# Designing a minibinder against a BrxA/BrxB bacilliredoxin

The target is a BrxA/BrxB family bacilliredoxin from Flavobacteriales, possibly a single domain of the full protein.

Target sequence: MYPKDLYEPMKYDLVKHGFEDLKTSEEVEKFMSKEGLSILIVNSVCGCAAANARPAVKNSLNSVNRPKNLGTVFAGVDREAVDMARKYMLPFPASSPSIAIFKDGKLVHMIERHNIEGREMEDITSDIVSVYDKNSF

The starting binder has 87 residues: DSRIIERVRIIIRLLEYLLEQADDEEVYRLLRRIIRILERFLDDGHMSRSEYRRLIRLFEELMGYGFDEEVQLMFDEFVRFFIREFQ

Folding the sequences together gives this model.
Amino acid sequence: MYPKDLYEPMKYDLVKHGFEDLKTSEEVEKFMSKEGLSILIVNSVCGCAAANARPAVKNSLNSVNRPKNLGTVFAGVDREAVDMARKYMLPFPASSPSIAIFKDGKLVHMIERHNIEGREMEDITSDIVSVYDKNSF
Amino acid sequence: DSRIIERVRIIIRLLEYLLEQADDEEVYRLLRRIIRILERFLDDGHMSRSEYRRLIRLFEELMGYGFDEEVQLMFDEFVRFFIREFQ
Repeated sequence: MYPKDLYEPMKYDLVKHGFEDLKTSEEVEKFMSKEGLSILIVNSVCGCAAANARPAVKNSLNSVNRPKNLGTVFAGVDREAVDMARKYMLPFPASSPSIAIFKDGKLVHMIERHNIEGREMEDITSDIVSVYDKNSF
Repeated sequence: DSRIIERVRIIIRLLEYLLEQADDEEVYRLLRRIIRILERFLDDGHMSRSEYRRLIRLFEELMGYGFDEEVQLMFDEFVRFFIREFQ
């Protein structure tokens, strides 16, 4: 398991903006049972999580159509929660970092690591906001 | 610039963690060598071309030992980032 001083600031980066840090299978199931639009970020110690994924999801919260339900699981730290979250993301393979958007607990969009790494934060934000807009009726 | 410094600090903390757990003598040596190069980079603000090439070779050798998936992804991402920034 990664040292606590490495990953705690990375969790706080999202928690500070209203993301629920999901640590167990039960917590993930509760999150997925919520109605409406949800965003779930698979957080990571990876540099592209820090530079691209977390900033993009935070920036997306400026949208008027932002989801009510904000959640995160941490790859390599909270394995139970991550494994449960990925069941809701099938048939997409495991990917970290990754950004999943759900409507009433059903996956409507997935942004995998290969579409995060090397992309500008603003482009990732635009993709996310487009999904919010399409799913707000 | 500040993005490079931040990423180097993150990778050093991971390498230090792995160094504490290392029970293979060669893995231990690789981790120490990589950490020293990166710490000098943080101190000096630059890296010579020979140090750069050595760093990349050391990471490639280290990654050959088959760490868990999340660690392997982090090493691979860092190496690709560093190559882009120093090319």

The site spans the target's N-terminus, the stretch around Cys46 and Cys48, and loops bearing Ala75, Ser96, Arg113 and Glu117. The binder meets it with helices 1 and 4. All structures and binding effects here are computed predictions, not measurements. Each mutant changes one binder residue and is compared with the baseline, the best design up to that point.

## 1. E70R

The binder's Glu70, in helix 4, rests against the target's Ala75 and hydrogen-bonds to its Ser96. Is predicted binding diminished in the E70R mutant?

Yes, greatly. The mutant cannot be placed reliably on the target, so its contacts are unknown. A long, positive side chain is probably a poor stand-in for a carboxylate that can accept a hydrogen bond from serine.

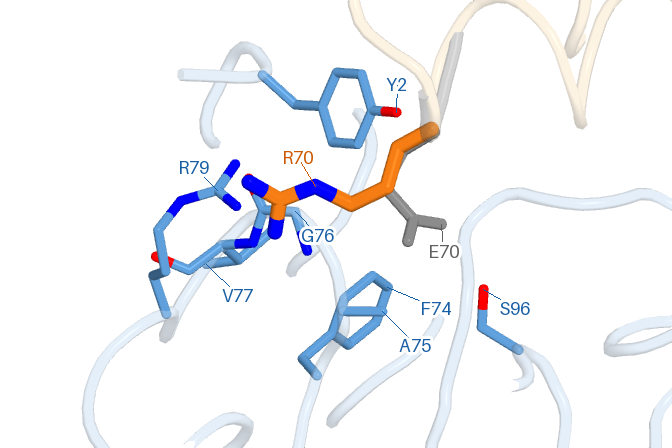
E70R laid onto the earlier design's pose near target Ala75 and Ser96, with the old side chain gray, the new one orange and target residues blue. These views use one predicted model apiece and draw its polar contacts as dashes; the discussion ignores those that don't recur across predictions.

## 2. E70T

Threonine offers a short, uncharged alternative to the same glutamate beside the target's Ala75 and Ser96. Is E70T predicted to be beneficial, detrimental or neutral?

Detrimental, though less so than arginine. Again no dependable binding arrangement emerges. Threonine can form hydrogen bonds, but it may be too short to reach Ser96.

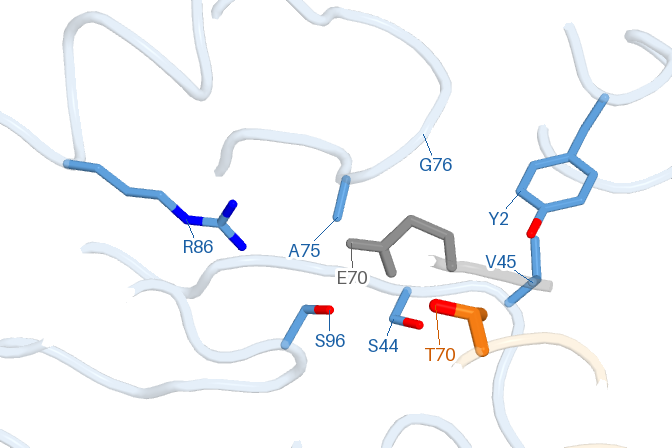
E70T with target residues including Ala75, Gly76 and Ser96.

## 3. L73E

The binder's Leu73, in helix 4, lies against the target's Arg113 and hydrogen-bonds to it through its own backbone. Would L73E be a predicted improvement on the baseline?

No, the two are roughly equal. Glu73 keeps the packing and forms a salt bridge with Arg113, but the backbone hydrogen bond goes, and the binder's Glu77 loses hold of the target's Gly47. The gains and losses may cancel.

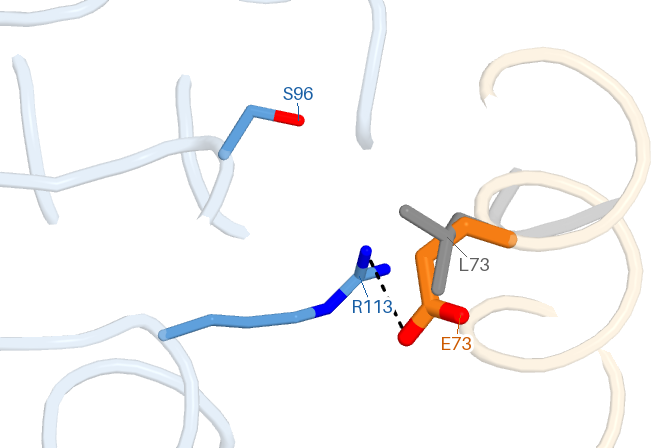
L73E with target Ser96 and Arg113.

## 4. R13N

The binder's Arg13, in helix 1, only grazes the target's Asp5 and Leu6. Does R13N diminish predicted binding?

Yes, severely, and the mutant's position on the target becomes uncertain. Such light contacts hardly explain the result. Arginine's positive charge near Asp5 may matter, or asparagine may weaken the helix.

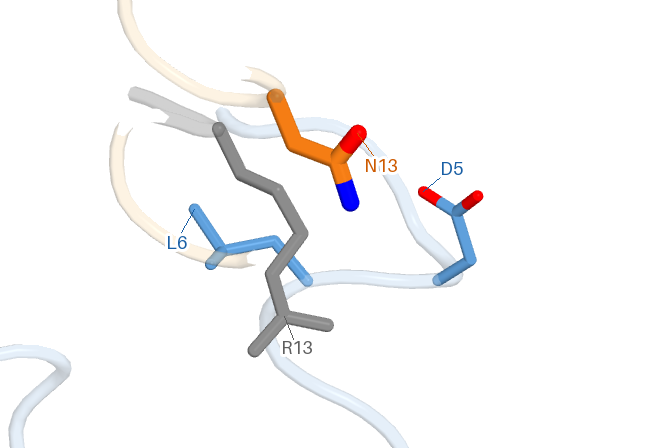
R13N with target Asp5 and Leu6.

## 5. E70N

Asparagine puts a neutral amide in place of the binder's Glu70, which touches the target's Ala75 and Ser96. Should we expect E70N to help, hurt or make no difference?

It is predicted to hurt, and it too yields no trustworthy model of the complex. With arginine, threonine and asparagine all falling short, the position seems to need glutamate's reach, its negative charge or both.

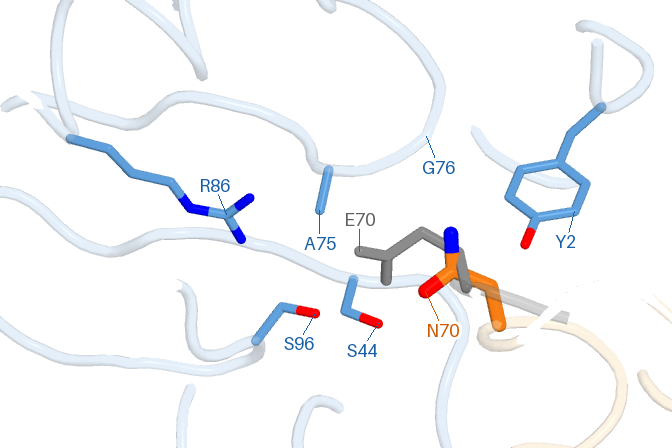
E70N with target residues including Ser44, Ala75 and Ser96.

## 6. Y17F

The binder's Tyr17, in helix 1, covers the target's Met1 and Pro3 and hydrogen-bonds to the Met1 backbone. Is Y17F, which removes the hydroxyl, predicted to improve on the baseline?

No, it is about level. Phe17 gives up the hydrogen bond but lies against Met1, Tyr2 and Pro3, while the binder's Glu70 gains a salt bridge with the target's Arg86. The ring appears to matter more than its hydroxyl.

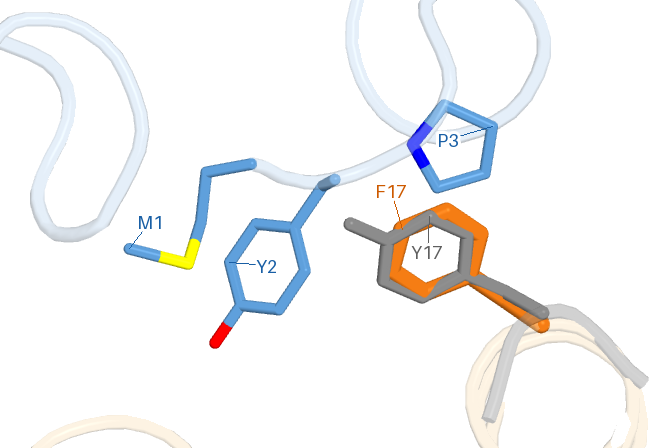
Y17F with target Met1, Tyr2 and Pro3.

## 7. M74A

The binder's Met74, in helix 4, presses on the target's Val45. Is predicted binding diminished by M74A?

No, it is greatly enhanced, and this mutant becomes the baseline. Ala74 merely brushes Val45 and Cys46, but new hydrogen bonds appear elsewhere, from the binder's Arg7 to the target's Asn52 and from the binder's Asp68 to the target's Tyr2. The binder's Leu14 leaves Tyr2, and its Glu77 loses a hydrogen bond to the target's Gly47. Removing bulk probably lets the binder settle into a better fit.

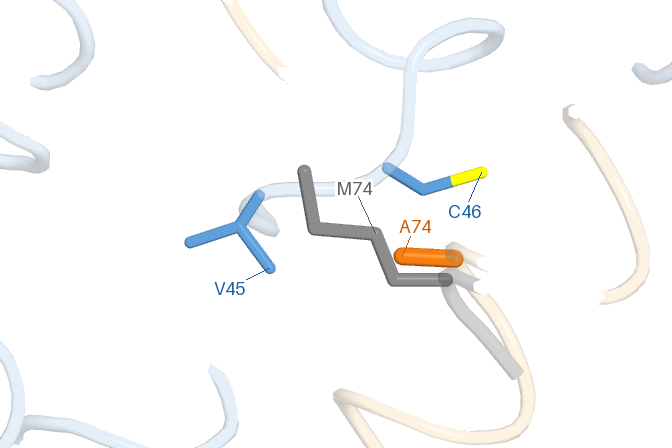
M74A with target Val45 and Cys46.

## 8. Y17F with Ala74 in place

In the new baseline, the binder's Tyr17 lies across the target's Met1, Tyr2 and Pro3 without a hydrogen bond. Is Y17F now predicted to be beneficial, detrimental or neutral?

Neutral. Phenylalanine touches the same residues, again suggesting that the hydroxyl adds little.

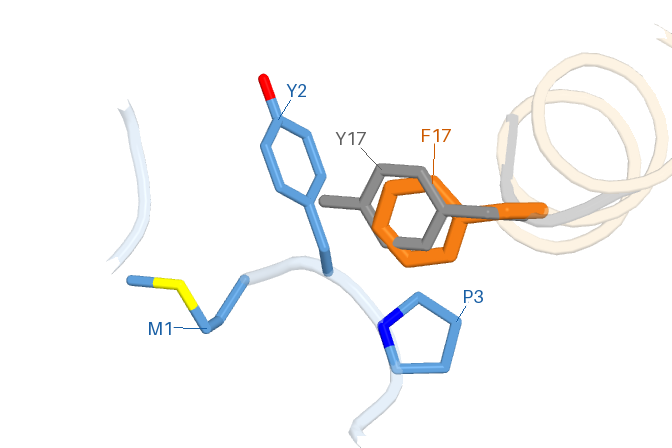
Y17F beside target Met1, Tyr2 and Pro3.

## 9. E6I

The binder's Glu6, in helix 1, makes no consistent contact with the target. Would E6I be a predicted step up from the baseline?

Yes, an improvement, and it is carried forward alongside M74A. Ile6 just skims the target's Ala50, and the binder's Arg7 loses its hydrogen bond to the target's Gly47 backbone. These contacts do not account for the gain, although a nonpolar side chain may suit the neighborhood of Ala50 better than a charge does.

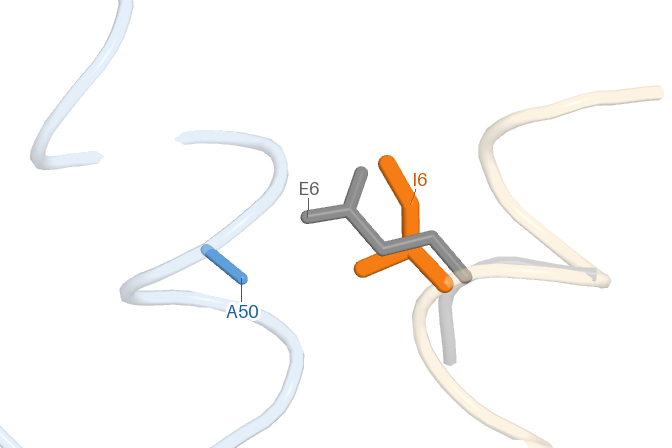
E6I with target Ala50.

## 10. R7Y

The binder's Arg7, in helix 1, sits against the target's Gly47 and hydrogen-bonds to its Asn52. Does predicted binding weaken with R7Y?

Yes, it weakens. Tyr7 touches Gly47, Cys48 and Ala51 and hydrogen-bonds to the Cys48 backbone, but the link to Asn52 is gone. The binder's Ile6 and Arg13 gain contacts, while its Ile10, Leu73 and Glu77 lose packing on the target's Met10, Arg113 and Cys46, respectively. The rigid ring may win local contacts at the expense of the wider fit.

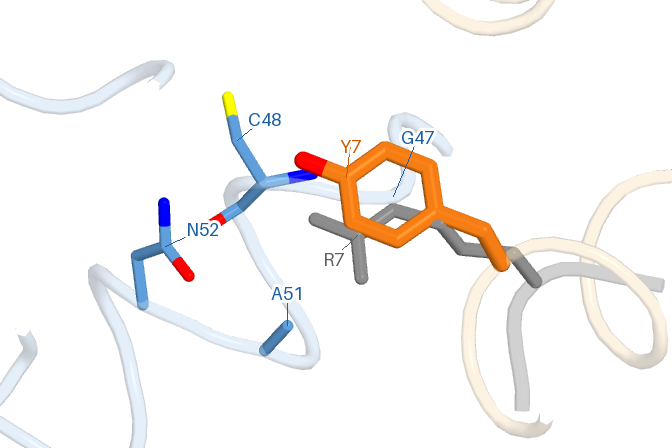
R7Y with target Gly47, Cys48, Ala51 and Asn52.

## 11. I10W

The binder's Ile10, in helix 1, nestles against the target's Met10. Is the larger side chain of I10W predicted to be helpful, harmful or neutral?

Very harmful. Trp10 still touches Met10 and also reaches the target's Ala50, but the binder's Arg13 loses the salt bridge to Asp5 and the packing on Leu6 that it makes in this baseline. The bulky ring probably nudges helix 1 out of position.

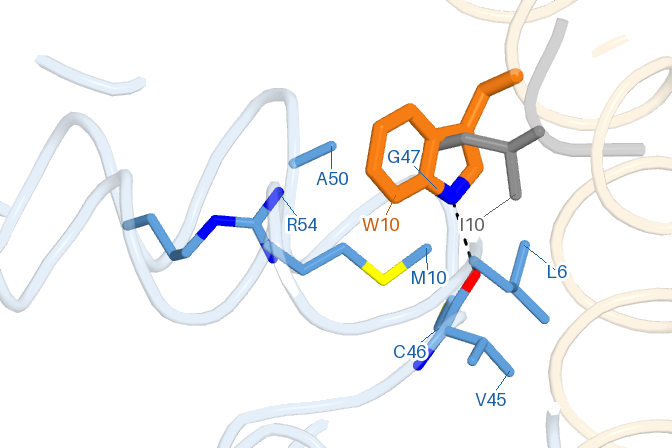
I10W with target residues including Leu6, Met10 and Ala50.

## 12. Y17D

Aspartate puts a small, charged group in place of the binder's Tyr17, whose ring spans the target's Met1, Tyr2 and Pro3. Is Y17D predicted to outdo the baseline?

No, it is a large step backward. Asp17 reaches only Pro3, and the binder's Asp68 no longer packs against Tyr2, although its Arg13 gains a hydrogen bond to the target's Asp5 backbone. This largely nonpolar patch seems to need a broad ring over it.

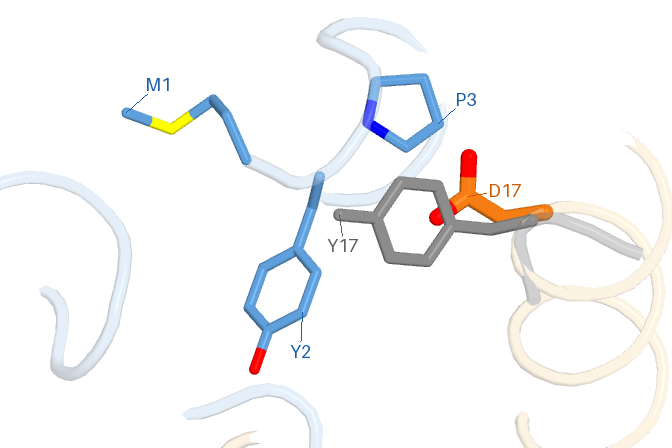
Y17D with target Met1, Tyr2 and Pro3.

## 13. A74F

The binder's Ala74 makes only glancing contact with the target's Val45 and Cys46. Is predicted binding diminished in the A74F mutant?

Yes, sharply. Phe74 packs against both, but the binder's Tyr17 and Asp68 let go of the target's Tyr2, while its Leu14 returns there. This partly reverses the changes seen with M74A, suggesting that bulk at position 74 props the binder away from its better fit.

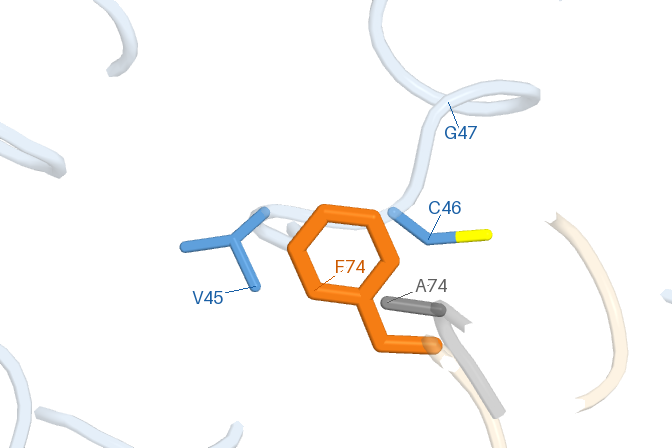
A74F with target Val45, Cys46 and Gly47.

## 14. V71A

The binder's Val71, in helix 4, leans on the target's Tyr2. Is V71A predicted to be beneficial, detrimental or neutral?

Neutral. Ala71 hydrogen-bonds to Tyr2 through its backbone, and the binder's Leu14 picks up packing on that tyrosine. Together these may make up for the smaller side chain.

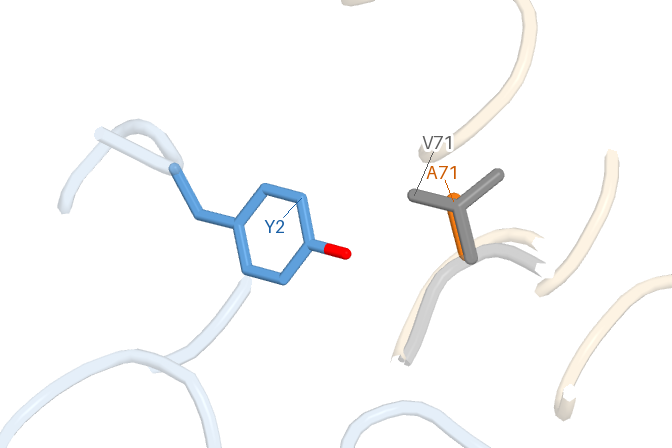
V71A with target Tyr2.

## 15. Y17W

Tryptophan enlarges the ring at the binder's position 17, where tyrosine covers the target's Met1, Tyr2 and Pro3. Would Y17W be a predicted improvement on the baseline?

Yes, and it joins E6I and M74A in the new baseline. Trp17 keeps that packing and adds a hydrogen bond to the Met1 backbone. Since tyrosine's hydrogen bond was dispensable in mutant 6, the broader ring may contribute at least as much as the new bond.

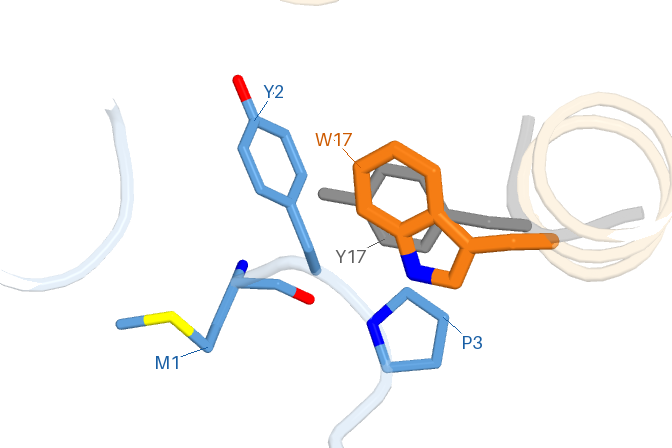
Y17W with target Met1, Tyr2 and Pro3.

## 16. I10W with Trp17 in place

The binder's Ile10 still rests on the target's Met10. Does I10W diminish predicted binding in this setting?

Yes, greatly. Trp10 keeps Met10 and hydrogen-bonds to the target's Val45 backbone, and the binder's Ala74 also meets Val45. However, the binder's Arg13 loses the target's Pro3 and Asp5, and its Trp17 loses the hydrogen bond to Met1. In both settings, tryptophan at position 10 appears to disturb contacts farther along helix 1.

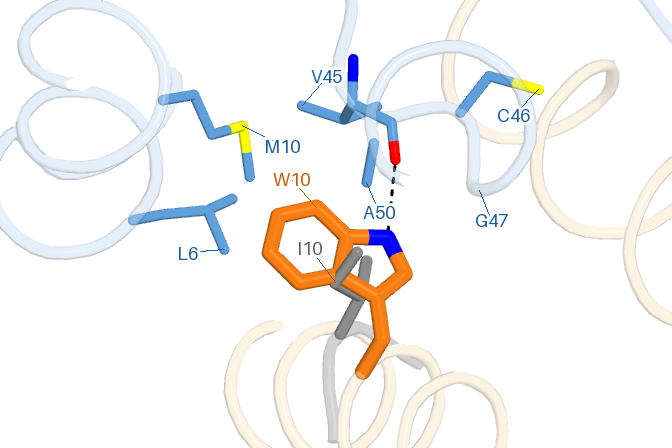
I10W with target residues including Met10, Val45 and Ala50.

## 17. A74V

The binder's Ala74 now fits against the target's Cys46. Is the modest enlargement of A74V predicted to help, hurt or change nothing?

It hurts badly. Val74 touches Val45 and Cys46, and the binder's Leu14, Glu70 and Asp76 gain contacts. Yet its Asp68 parts from the target's Tyr2, and its Trp17 loses the hydrogen bond to Met1. Methionine, phenylalanine and valine all trail alanine, so there seems to be very little room here.

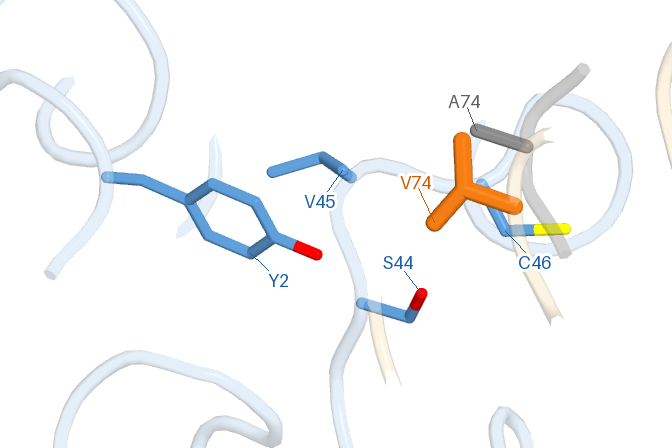
A74V with target Tyr2, Ser44, Val45 and Cys46.

## 18. R7V

Valine puts a short, nonpolar group in place of the binder's Arg7, which touches the target's Gly47 and hydrogen-bonds to its Asn52. Is R7V predicted to beat the baseline?

No, it falls far behind. Val7 keeps only Gly47. The binder's Arg3 gains contact with the target's Ala51 and Glu120, and its Leu14 with Tyr2, but its Trp17 loses the Met1 hydrogen bond and its Asp68 loses packing on Tyr2. Neither valine nor tyrosine bonds to Asn52, so arginine's long polar reach is probably important.

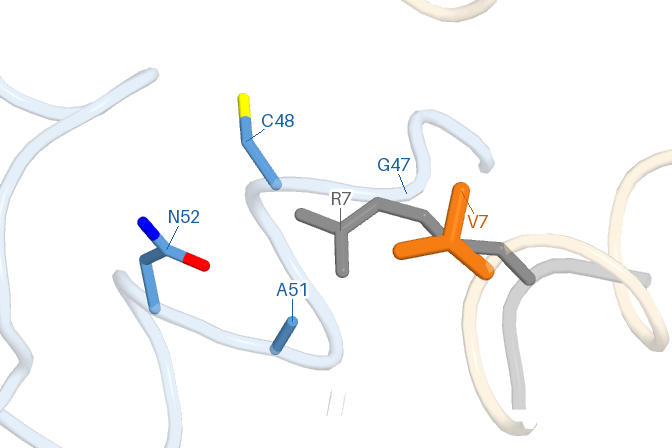
R7V with target Gly47, Cys48, Ala51 and Asn52.

## 19. L73Y

The binder's Leu73 still meets the target's Arg113 through packing and a backbone hydrogen bond. Is predicted binding diminished by L73Y?

No, it is about unchanged, and the baseline stays. Tyr73 touches the target's Cys46, Cys48 and Arg113 and hydrogen-bonds to its Glu117. The backbone bond to Arg113 disappears, and the binder's Glu77 loses Cys46. As with glutamate here, the substitution seems to trade one set of contacts for another.

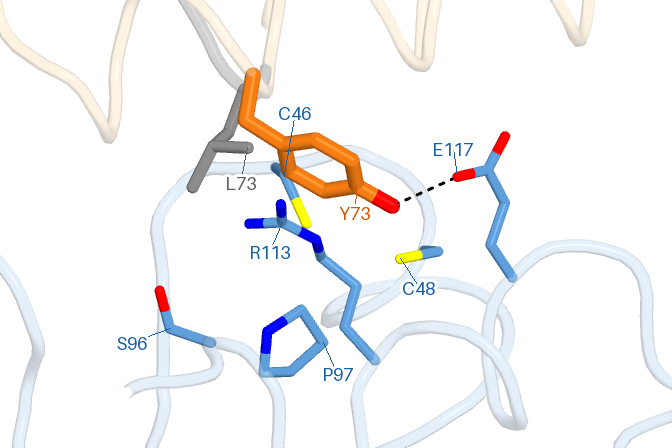
L73Y with target residues including Cys46, Cys48, Arg113 and Glu117.

## What this target wants from a binder

The best design is E6I+Y17W+M74A. It is predicted to bind far better than the starting design, and its interface is modelled with confidence.

Its sequence is: DSRIIIRVRIIIRLLEWLLEQADDEEVYRLLRRIIRILERFLDDGHMSRSEYRRLIRLFEELMGYGFDEEVQLAFDEFVRFFIREFQ

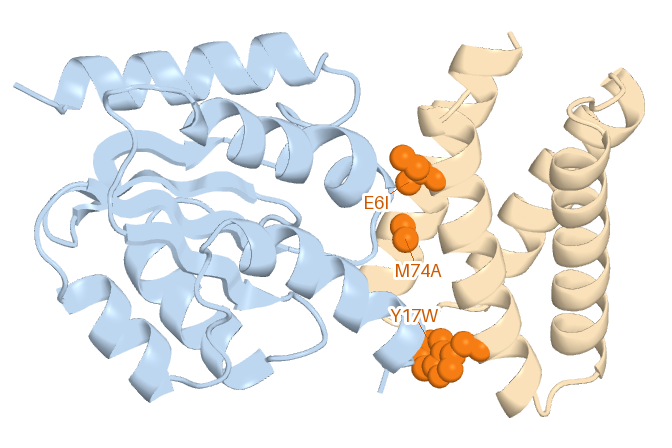
The final complex, with the target pale blue, the binder pale orange and the side chains that differ from the start as orange spheres.

On binder helix 1, the predictions favor a large aromatic at position 17, tryptophan best of those tried, over the target's Met1, Tyr2 and Pro3. They favor arginine at 7 to reach the target's Asn52, arginine at 13 to pair with its Asp5, and a compact isoleucine at 10 against its Met10. Isoleucine is preferred to glutamate at 6, for unclear reasons.

On binder helix 4, they favor glutamate at 70, beside the target's Ala75 and Ser96, and a small alanine at 74, against its Cys46. Positions 71 and 73 tolerate the substitutions tried. The binder's Asp68 holds the target's Tyr2, its Glu77 lies along Cys46 to Cys48, and its Arg80 pairs with Glu117, though none of these is tested by substitution.

The predictions argue against tryptophan at 10, side chains larger than alanine at 74, aspartate at 17, and giving up Arg7, Arg13 or Glu70. They also caution against judging a substitution by its own new contacts, since extra packing at one position often comes with losses elsewhere, especially at the target's N-terminus.